Designing a nanobody against a GIY-YIG domain-containing protein

A glycine, with no side chain to fill the space above it, lies among leucines and glutamates on a helical face of the target, a GIY-YIG domain-containing protein. All structures here, and all gains and losses in binding, are computed rather than measured.

Target sequence: MARRKHRYYVYVVVLDDKVWNEARFRRANPDYRFDKPCVYVGMTGLDPDLRFDRHKAGIQANRYVRDYGLRLVPELYEVFNPMPYRGAQEMEVELAIGLREAGYGVWQA

Starting nanobody: QLQLVESGGGLVQAGGSMRLSCAASRNVFFLEMGWHRQAPGKQRELVAKIDGGTPDYADSVKGRFTISRDNTKNTVYLQMNSLKVEDTAVYYCAALFPVVNLEYWGQGTQVTVSS

Here is the predicted structure of the unmutated complex.
């Protein structure tokens, strides 16, 4: 029971629209529709709230989340959590693909 | 773009069986997968869907049709048994990603049930 644990999470952070000023972000999002949010998609073995706080504090942080992260968007990911490690890896990729196909600007960990 | 390609349709005698396949161009494990059908002059209707491992069926096909998926092949199946003339339709594979309001549809495969 305690040895087998589904303790990995995918999460999505909405980013301030100013992230679009970053050339690398624009190059990663050629199909971005400007009426859609910009987001970061990640995975973690931590509670997503704690992981987000660590990003904002600069601790093992993604710079886009640190500099532009506004809040978590649980409605985009909570249905999938928790997962085994491989499940979270696969979901991180698939969620990022799906969001881009929906026109979002996406940075993937 | 996600692509869905149906196969396995054709002509079958009433009372017979047929299996439809829907091959996805990439991993669809996290999507709701489904089969819809459209008979001539009728609206497209849901036949079966599977969200994770939980199937759901239209009342008209319960006990006769089975939806399943093979995630190693990115393929969804519809096993159709005890076929009736009224099952004649174009069958479409669909993948839904509701959290972002995306729908992906195949081109459809014709199923014709003769008496």
């Amino acid at each position: 029971m305690a040895r087998r644990k589904h303790r990995y999470y995918v999460y999505v952070v909405v980013l301030d629209d100013k992230v679009w000023n970053e050339a690398r972000f624009r190059r990663a999002n050629p199909d971005y529709r400007f009426d859609k949010p910009c987001v970061y998609v990640g995975m973690t073995g931590l509670d997503p709230d704690l992981r987000f706080d660590r990003h904002k504090a600069g601790i093992q942080a993604n710079r886009y989340v640190r500099d532009y992260g506004l809040r978590l968007v649980p409605e985009l990911y909570e249905v999938f959590n928790p997962m085994p490690y491989r499940g979270a890896q696969e979901m991180e990729v698939e969620l990022a693909i799906g969001l881009r196909e929906a026109g979002y600007g996406v940075w993937q960990a | 773009q996600l692509q869905l390609v149906e196969s396995g349709g054709g002509l079958v005698q009433a009372g017979g069986s047929m299996r439809l396949s829907c091959a996805a161009s990439r991993n669809v494990f996290f999507l709701e997968m489904g089969w819809h059908r459209q008979a001539p002059g009728k609206q497209r209707e849901l036949v079966a869907k599977i969200d994770g491992g939980t199937p759901d069926y239209a009342d008209s096909v319960k006990g006769r049709f089975t939806i399943s998926r093979d995630n190693t092949k990115n393929t969804v199946y519809l096993q159709m048994n005890s076929l009736k003339v009224e099952d004649t339709a174009v069958y479409y594979c669909a993948a839904l990603f509701p959290v972002v309001n995306l729908e992906y549809w195949g081109q459809g495969t014709q199923v014709t049930v003769s008496s």

Numbering is sequential along each chain and follows no antibody scheme. The glycine is target G98. From the binder's CDR3 loop, F97 rests against it and L95, V100 meets L99 and A102, L102 covers G98, E101 and A102, and Y104 hydrogen-bonds to E101. From CDR1, R26 forms salt bridges with target E94 and E101, N27 touches E94, and F30 lies against E90, M91 and E94.

Every swap is in the binder. Each variant is built from, and compared with, the best design so far, called the parent sequence.

Q: Is N27S/F30R likely to make the binder stickier toward the target?

A: No, it is predicted to be less sticky. Serine shortens the side chain touching target E94, and arginine replaces the ring beside M91. Despite the nearby glutamates, the added positive charge yields no reliable bound arrangement, and the starting design stays.

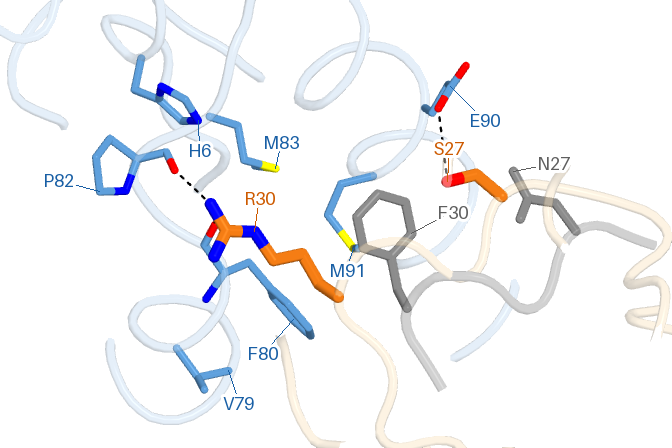
F30R/N27S is shown with target F80, E90 and M91, with old side chains gray, new ones orange and target residues blue. Each close-up shows one of several predicted models, with close polar atoms joined by dashes; the discussion ignores those that don't recur across predictions.

Q: Would R26L/F30Y/L102W leave the binder binding any differently from the parent sequence?

A: Yes, more weakly, by prediction. Leucine cannot keep the salt bridges to target E94 and E101, tryptophan adds bulk over G98, and tyrosine adds a hydroxyl near E90. The complex is too uncertain to show which matters.

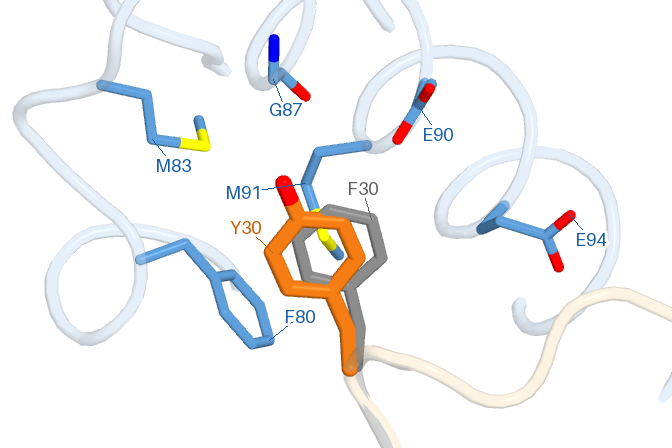
F30Y is overlaid on the parent's pose beside target E90, M91 and E94.

Q: Judge the L102V/Y104F variant: does predicted binding drop?

A: Yes, it drops. Both swaps look mild, but phenylalanine lacks the hydroxyl that lets tyrosine bond to target E101, and valine has less reach toward G98 and A102. Either loss could explain why the binder finds no convincing placement.

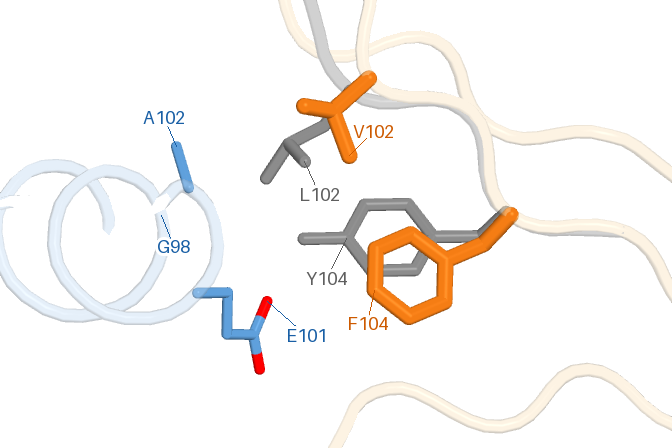
L102V/Y104F is overlaid on the parent's pose near target G98, E101 and A102.

Q: Could you say whether F30D/F97L is likely to hurt the interaction?

A: Yes, it is expected to hurt. The aromatic rings against target M91 and G98 both go, and no clear binding geometry emerges. Aspartate may also be repelled by target E90 and E94.

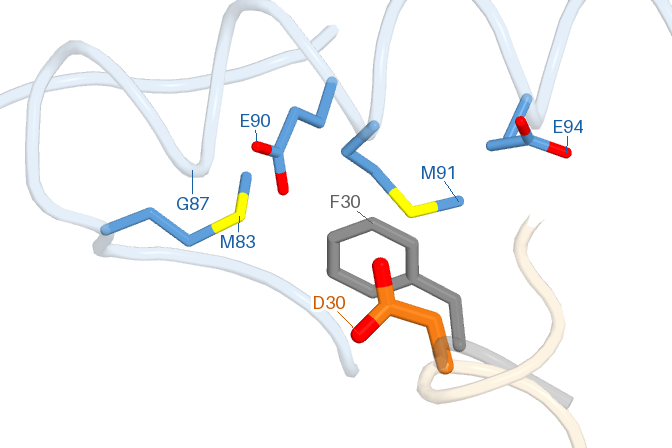
F30D is overlaid on the parent's pose near target E90, M91 and E94.

Q: Is binding impaired by F30Y/E103T?

A: Not at all; predicted binding is enhanced. Binder Y30 keeps a ring against target M91 and E94 and adds a hydrogen bond to E94, though the E90 contact lapses. Binder position 103 has no steady contact before or after, but removing its negative charge may suit this acidic face. Both swaps enter the parent sequence.

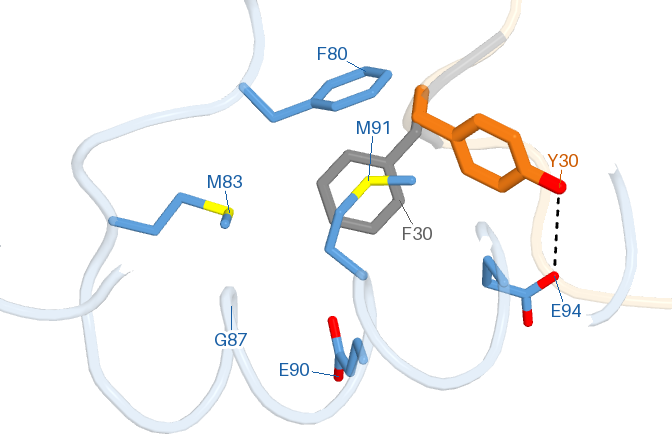
F30Y is shown with target E90, M91 and E94.

Q: Is the F29K/G53D variant worse at binding than the parent sequence?

A: No, it is predicted to be better. Binder F29 leans on target E90 and M91 in the parent, whereas lysine forms a salt bridge with E90, plausibly a better match for an acid. Position 53, in CDR2, makes no lasting contact either way. The hydrogen bond to target E94 passes from binder Y30 to N27, and binder Q1 gains one to the backbone of E101. Both swaps are kept.

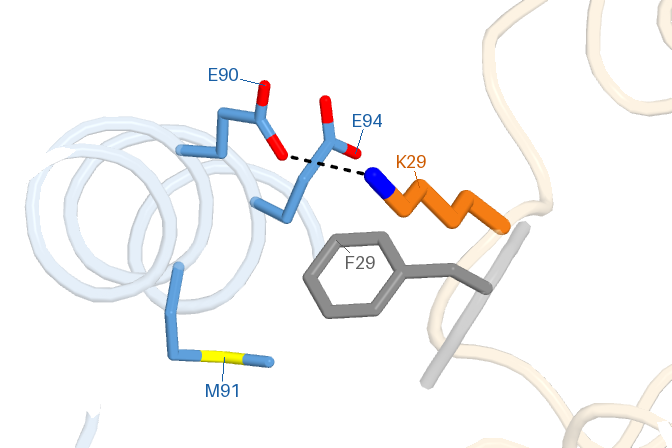
F29K is shown with target E90, M91 and E94.

Q: Is Y30I/P55T/V99P likely to make the binder stickier?

A: No, it is modelled as less sticky. Binder Y30 now hydrogen-bonds to target E90; isoleucine loses that bond while still touching M91 and E94, and binder N27 loses its bond to E94. Proline at 99 keeps valine's contacts with target L76 and F80 and adds L95, binder F97 reaches L99, and position 55 stays unengaged. The extra nonpolar contact apparently cannot repay the lost hydrogen bonds.

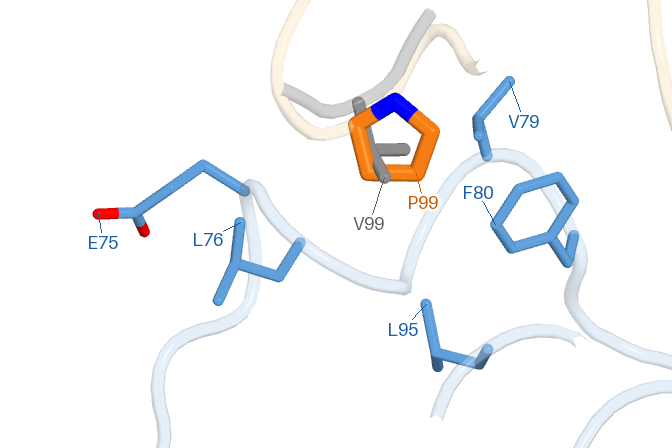
V99P is shown with target L76, F80 and L95.

Q: Would Y30I/V100Y make the binder bind any differently?

A: Yes, far more weakly in the prediction, with no dependable complex. Isoleucine again removes the hydroxyl that bonds to target E90. Tyrosine may also be too large for the spot where binder V100 meets target A102 and the target's own Y104.

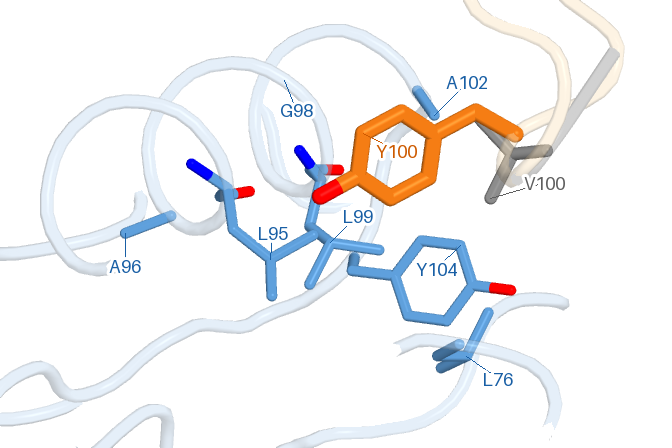
V100Y is overlaid on the parent's pose near target L99, A102 and Y104.

Q: Judge the N27Y/F97V variant: does predicted binding drop?

A: Yes, it drops sharply. A bulky ring replaces the small amide bonded to target E94, while valine probably cannot span L95 and G98 as phenylalanine does. The variant's own contacts cannot be trusted, so these remain inferences.

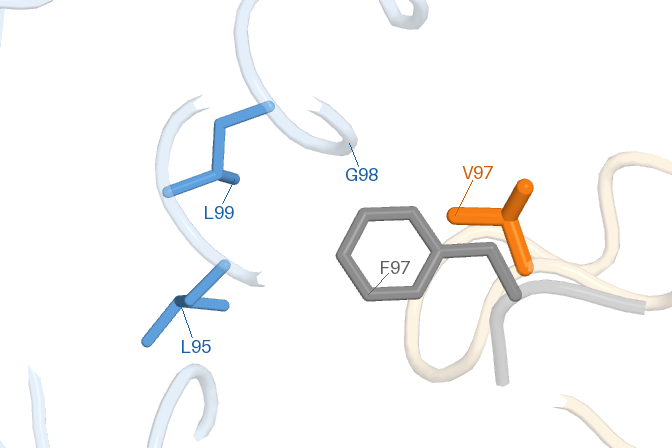
F97V is overlaid on the parent's pose beside target L95, G98 and L99.

Q: Is N27K/F97K likely to hurt the interaction?

A: Yes, it is expected to hurt badly, leaving the binder without a settled position. One lysine replaces the asparagine bonded to target E94. The other brings a charge to the nonpolar patch at target L95 and G98, where burying it would probably be costly.

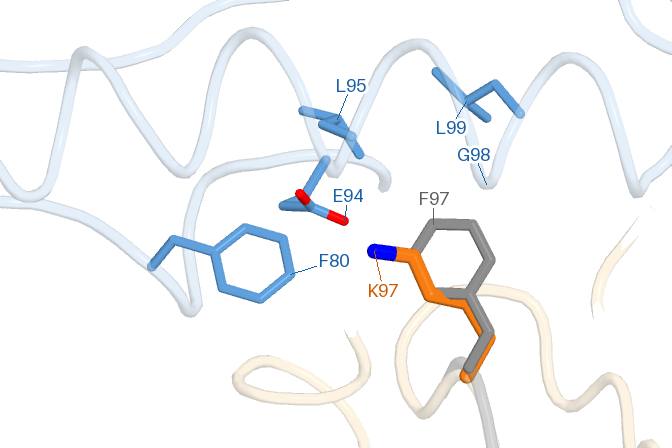
F97K is overlaid on the parent's pose near target L95, G98 and L99.

Q: Is binding impaired by N27K/P98V/L102N?

A: Not at all; it is predicted to be enhanced, and all three swaps are carried forward. Binder K27 touches target E94 without the former hydrogen bond, N102 only grazes E101 and A102 where leucine sat against them, and position 98 has no steady contact before or after. These contacts do not explain the gain. Binder F97 does extend to target L99, so replacing the neighboring proline may let CDR3 settle better.

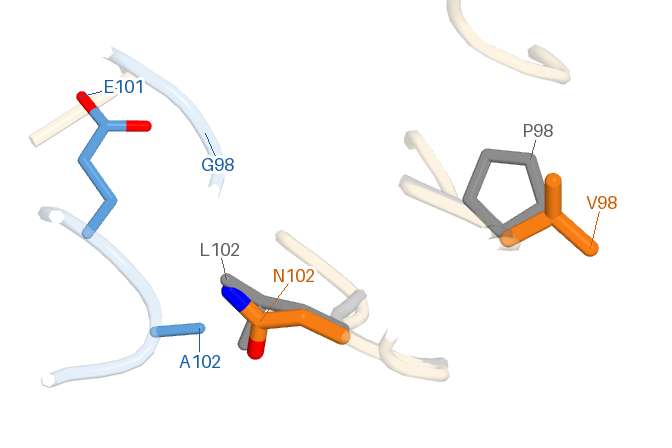
L102N/P98V is shown with target G98, E101 and A102.

Q: Is the K27R/F97W variant worse at binding than the parent sequence?

A: Yes, far worse by prediction, with no credible docking. Arginine preserves the charge beside target E94, and tryptophan is still aromatic, so shape may be the difficulty. The larger ring might not fit among target L95, G98 and L99.

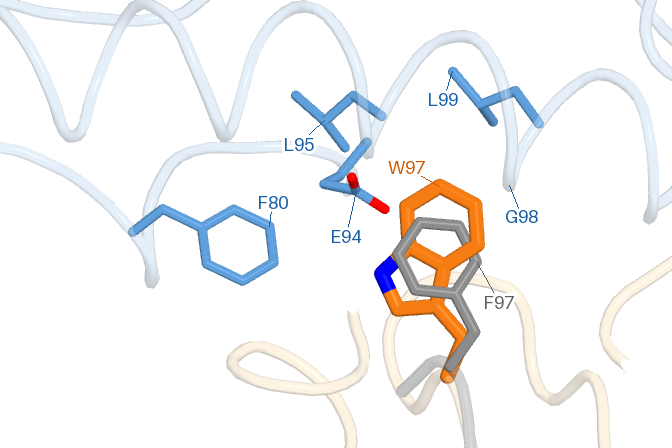
F97W is shown with target L95, G98 and L99.

Q: Is K27N/V99I/N102Y likely to make the binder stickier?

A: No, it is expected to be much less sticky, and its placement is unresolved. Asparagine beside target E94 serves in earlier parents, which shifts suspicion to the added bulk of isoleucine against L76 and F80, or of tyrosine against E101 and A102.

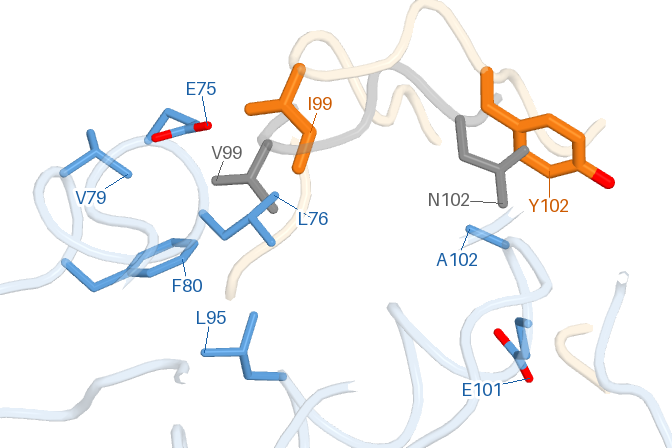
V99I/N102Y is overlaid on the parent's pose near target L76, F80, E101 and A102.

Q: Would Y30N/F97K leave the binder binding any differently?

A: Yes, far more weakly, as computed. Asparagine is probably too short both to cover target M91 and to bond to E90, and lysine again brings charge toward L95 and L99. With both rings gone, no well-defined complex appears.

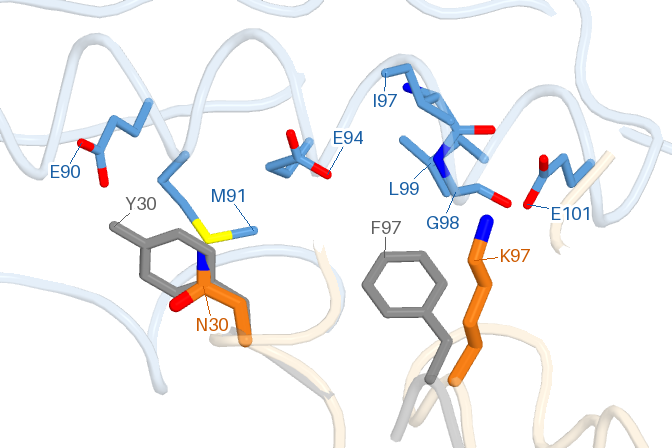
Y30N/F97K is overlaid on the parent's pose near target E90, M91, G98 and L99.

Q: Judge the Y30R/F97H/V100L variant: does predicted binding drop?

A: Yes, it drops steeply, and the bound geometry is doubtful. Arginine removes the ring beside target M91, histidine offers L95 and L99 a smaller, more polar ring, and leucine enlarges the side chain at A102. Any of these could contribute.

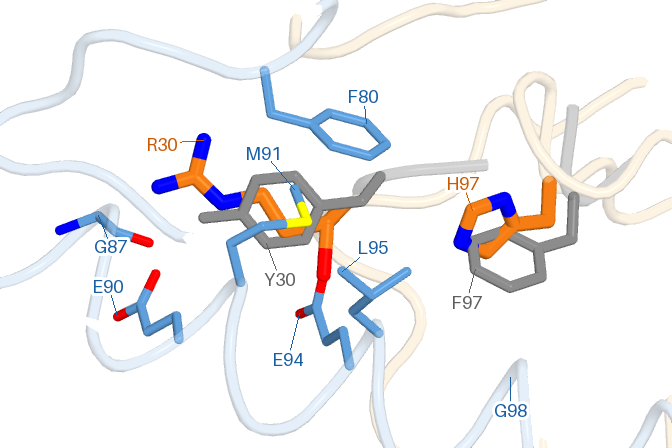
Y30R/F97H is shown with target E90, M91, L95 and G98.

Q: Could you say whether K29D/Y30P/V99P is likely to hurt the interaction?

A: Yes, it is predicted to hurt greatly. Aspartate loses the salt bridge to target E90 and finds no steady partner. Proline at 30 touches target F80 and M91 but gives up E90 and E94, while proline at 99 keeps L76 and F80. Losing the hold on E90 is a plausible cause.

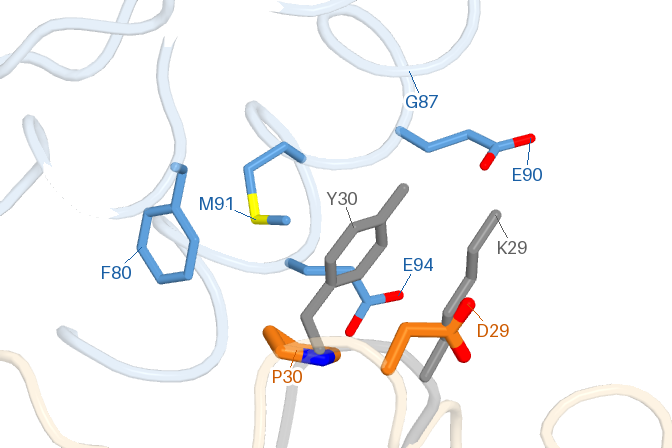
Y30P/K29D is shown with target F80, E90, M91 and E94.

Q: Is binding impaired by F97N/V100Q?

A: Yes, predicted binding is severely impaired. Polar amides replace the hydrophobic side chains covering target L95, G98, L99, A102 and Y104. No reliable complex results, perhaps because amides gain little by leaving water for this surface.

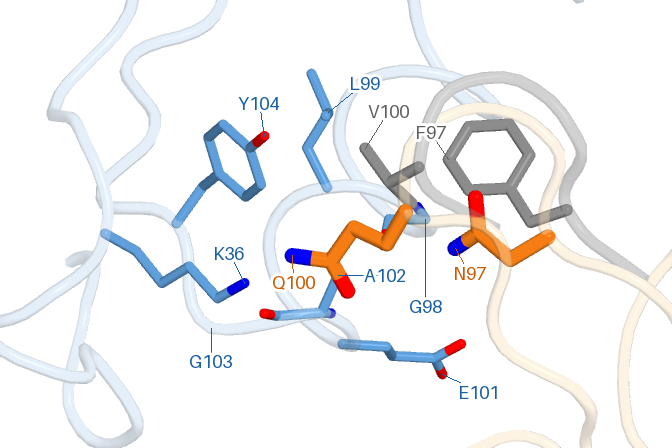
F97N/V100Q is overlaid on the parent's pose near target G98, L99, A102 and Y104.

Q: Is the Y30R/F97M/N102R variant worse at binding than the parent sequence?

A: Yes, it is modelled as far worse, and the binder sits differently. Its position 30 leaves target E90, M91 and E94 for E75, and position 97 leaves the G98 patch for V79 and F80. Binder R102 meets target M91 and forms a salt bridge with E94, which apparently cannot make up for the abandoned contacts.

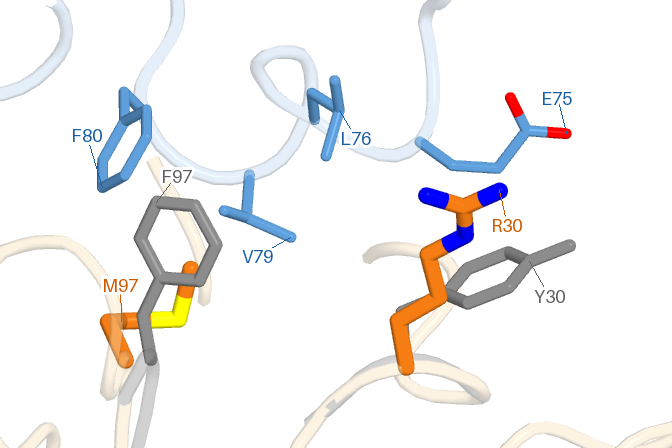
Y30R/F97M is shown with target E75, V79 and F80, with the parent binder overlaid on the variant's pose.

The best design overall carries N27K/F29K/F30Y/G53D/P98V/L102N/E103T. It is predicted to bind far better than the start, with moderate confidence in the modelled interface.

Final sequence: QLQLVESGGGLVQAGGSMRLSCAASRKVKYLEMGWHRQAPGKQRELVAKIDGDTPDYADSVKGRFTISRDNTKNTVYLQMNSLKVEDTAVYYCAALFVVVNNTYWGQGTQVTVSS

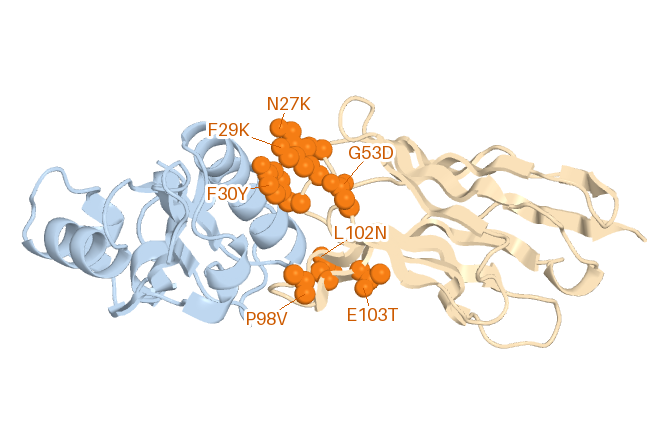
The final complex shows the target in pale blue and the binder in pale orange, with side chains that differ from the start as orange spheres.

The predictions favor a binder that covers the target's nonpolar patch and pairs with the glutamates beside it. For the patch, they favor phenylalanine at binder position 97, over target L95, G98 and L99, with compact valines at 99, against target L76 and F80, and at 100, against target A102 and Y104. For the glutamates, they favor positive charges and hydrogen-bond donors: binder R26 for E94 and E101, K29 for E90, and Y104 for E101, helped by the binder's N-terminus. Binder Y30 does both jobs, bonding to target E90 while its ring covers M91. Binder position 27 accommodates asparagine or lysine, and 102 leucine or asparagine.

No swap is tested alone, so the cautions rest on patterns. Every variant that replaces binder F97 fares worse, as does every one without an aromatic ring at 30, even when arginine offers a complementary charge. The predictions also argue against larger or polar side chains at 100, bulky rings at 102, and acids at 29 or 30, where they would face the target's glutamates.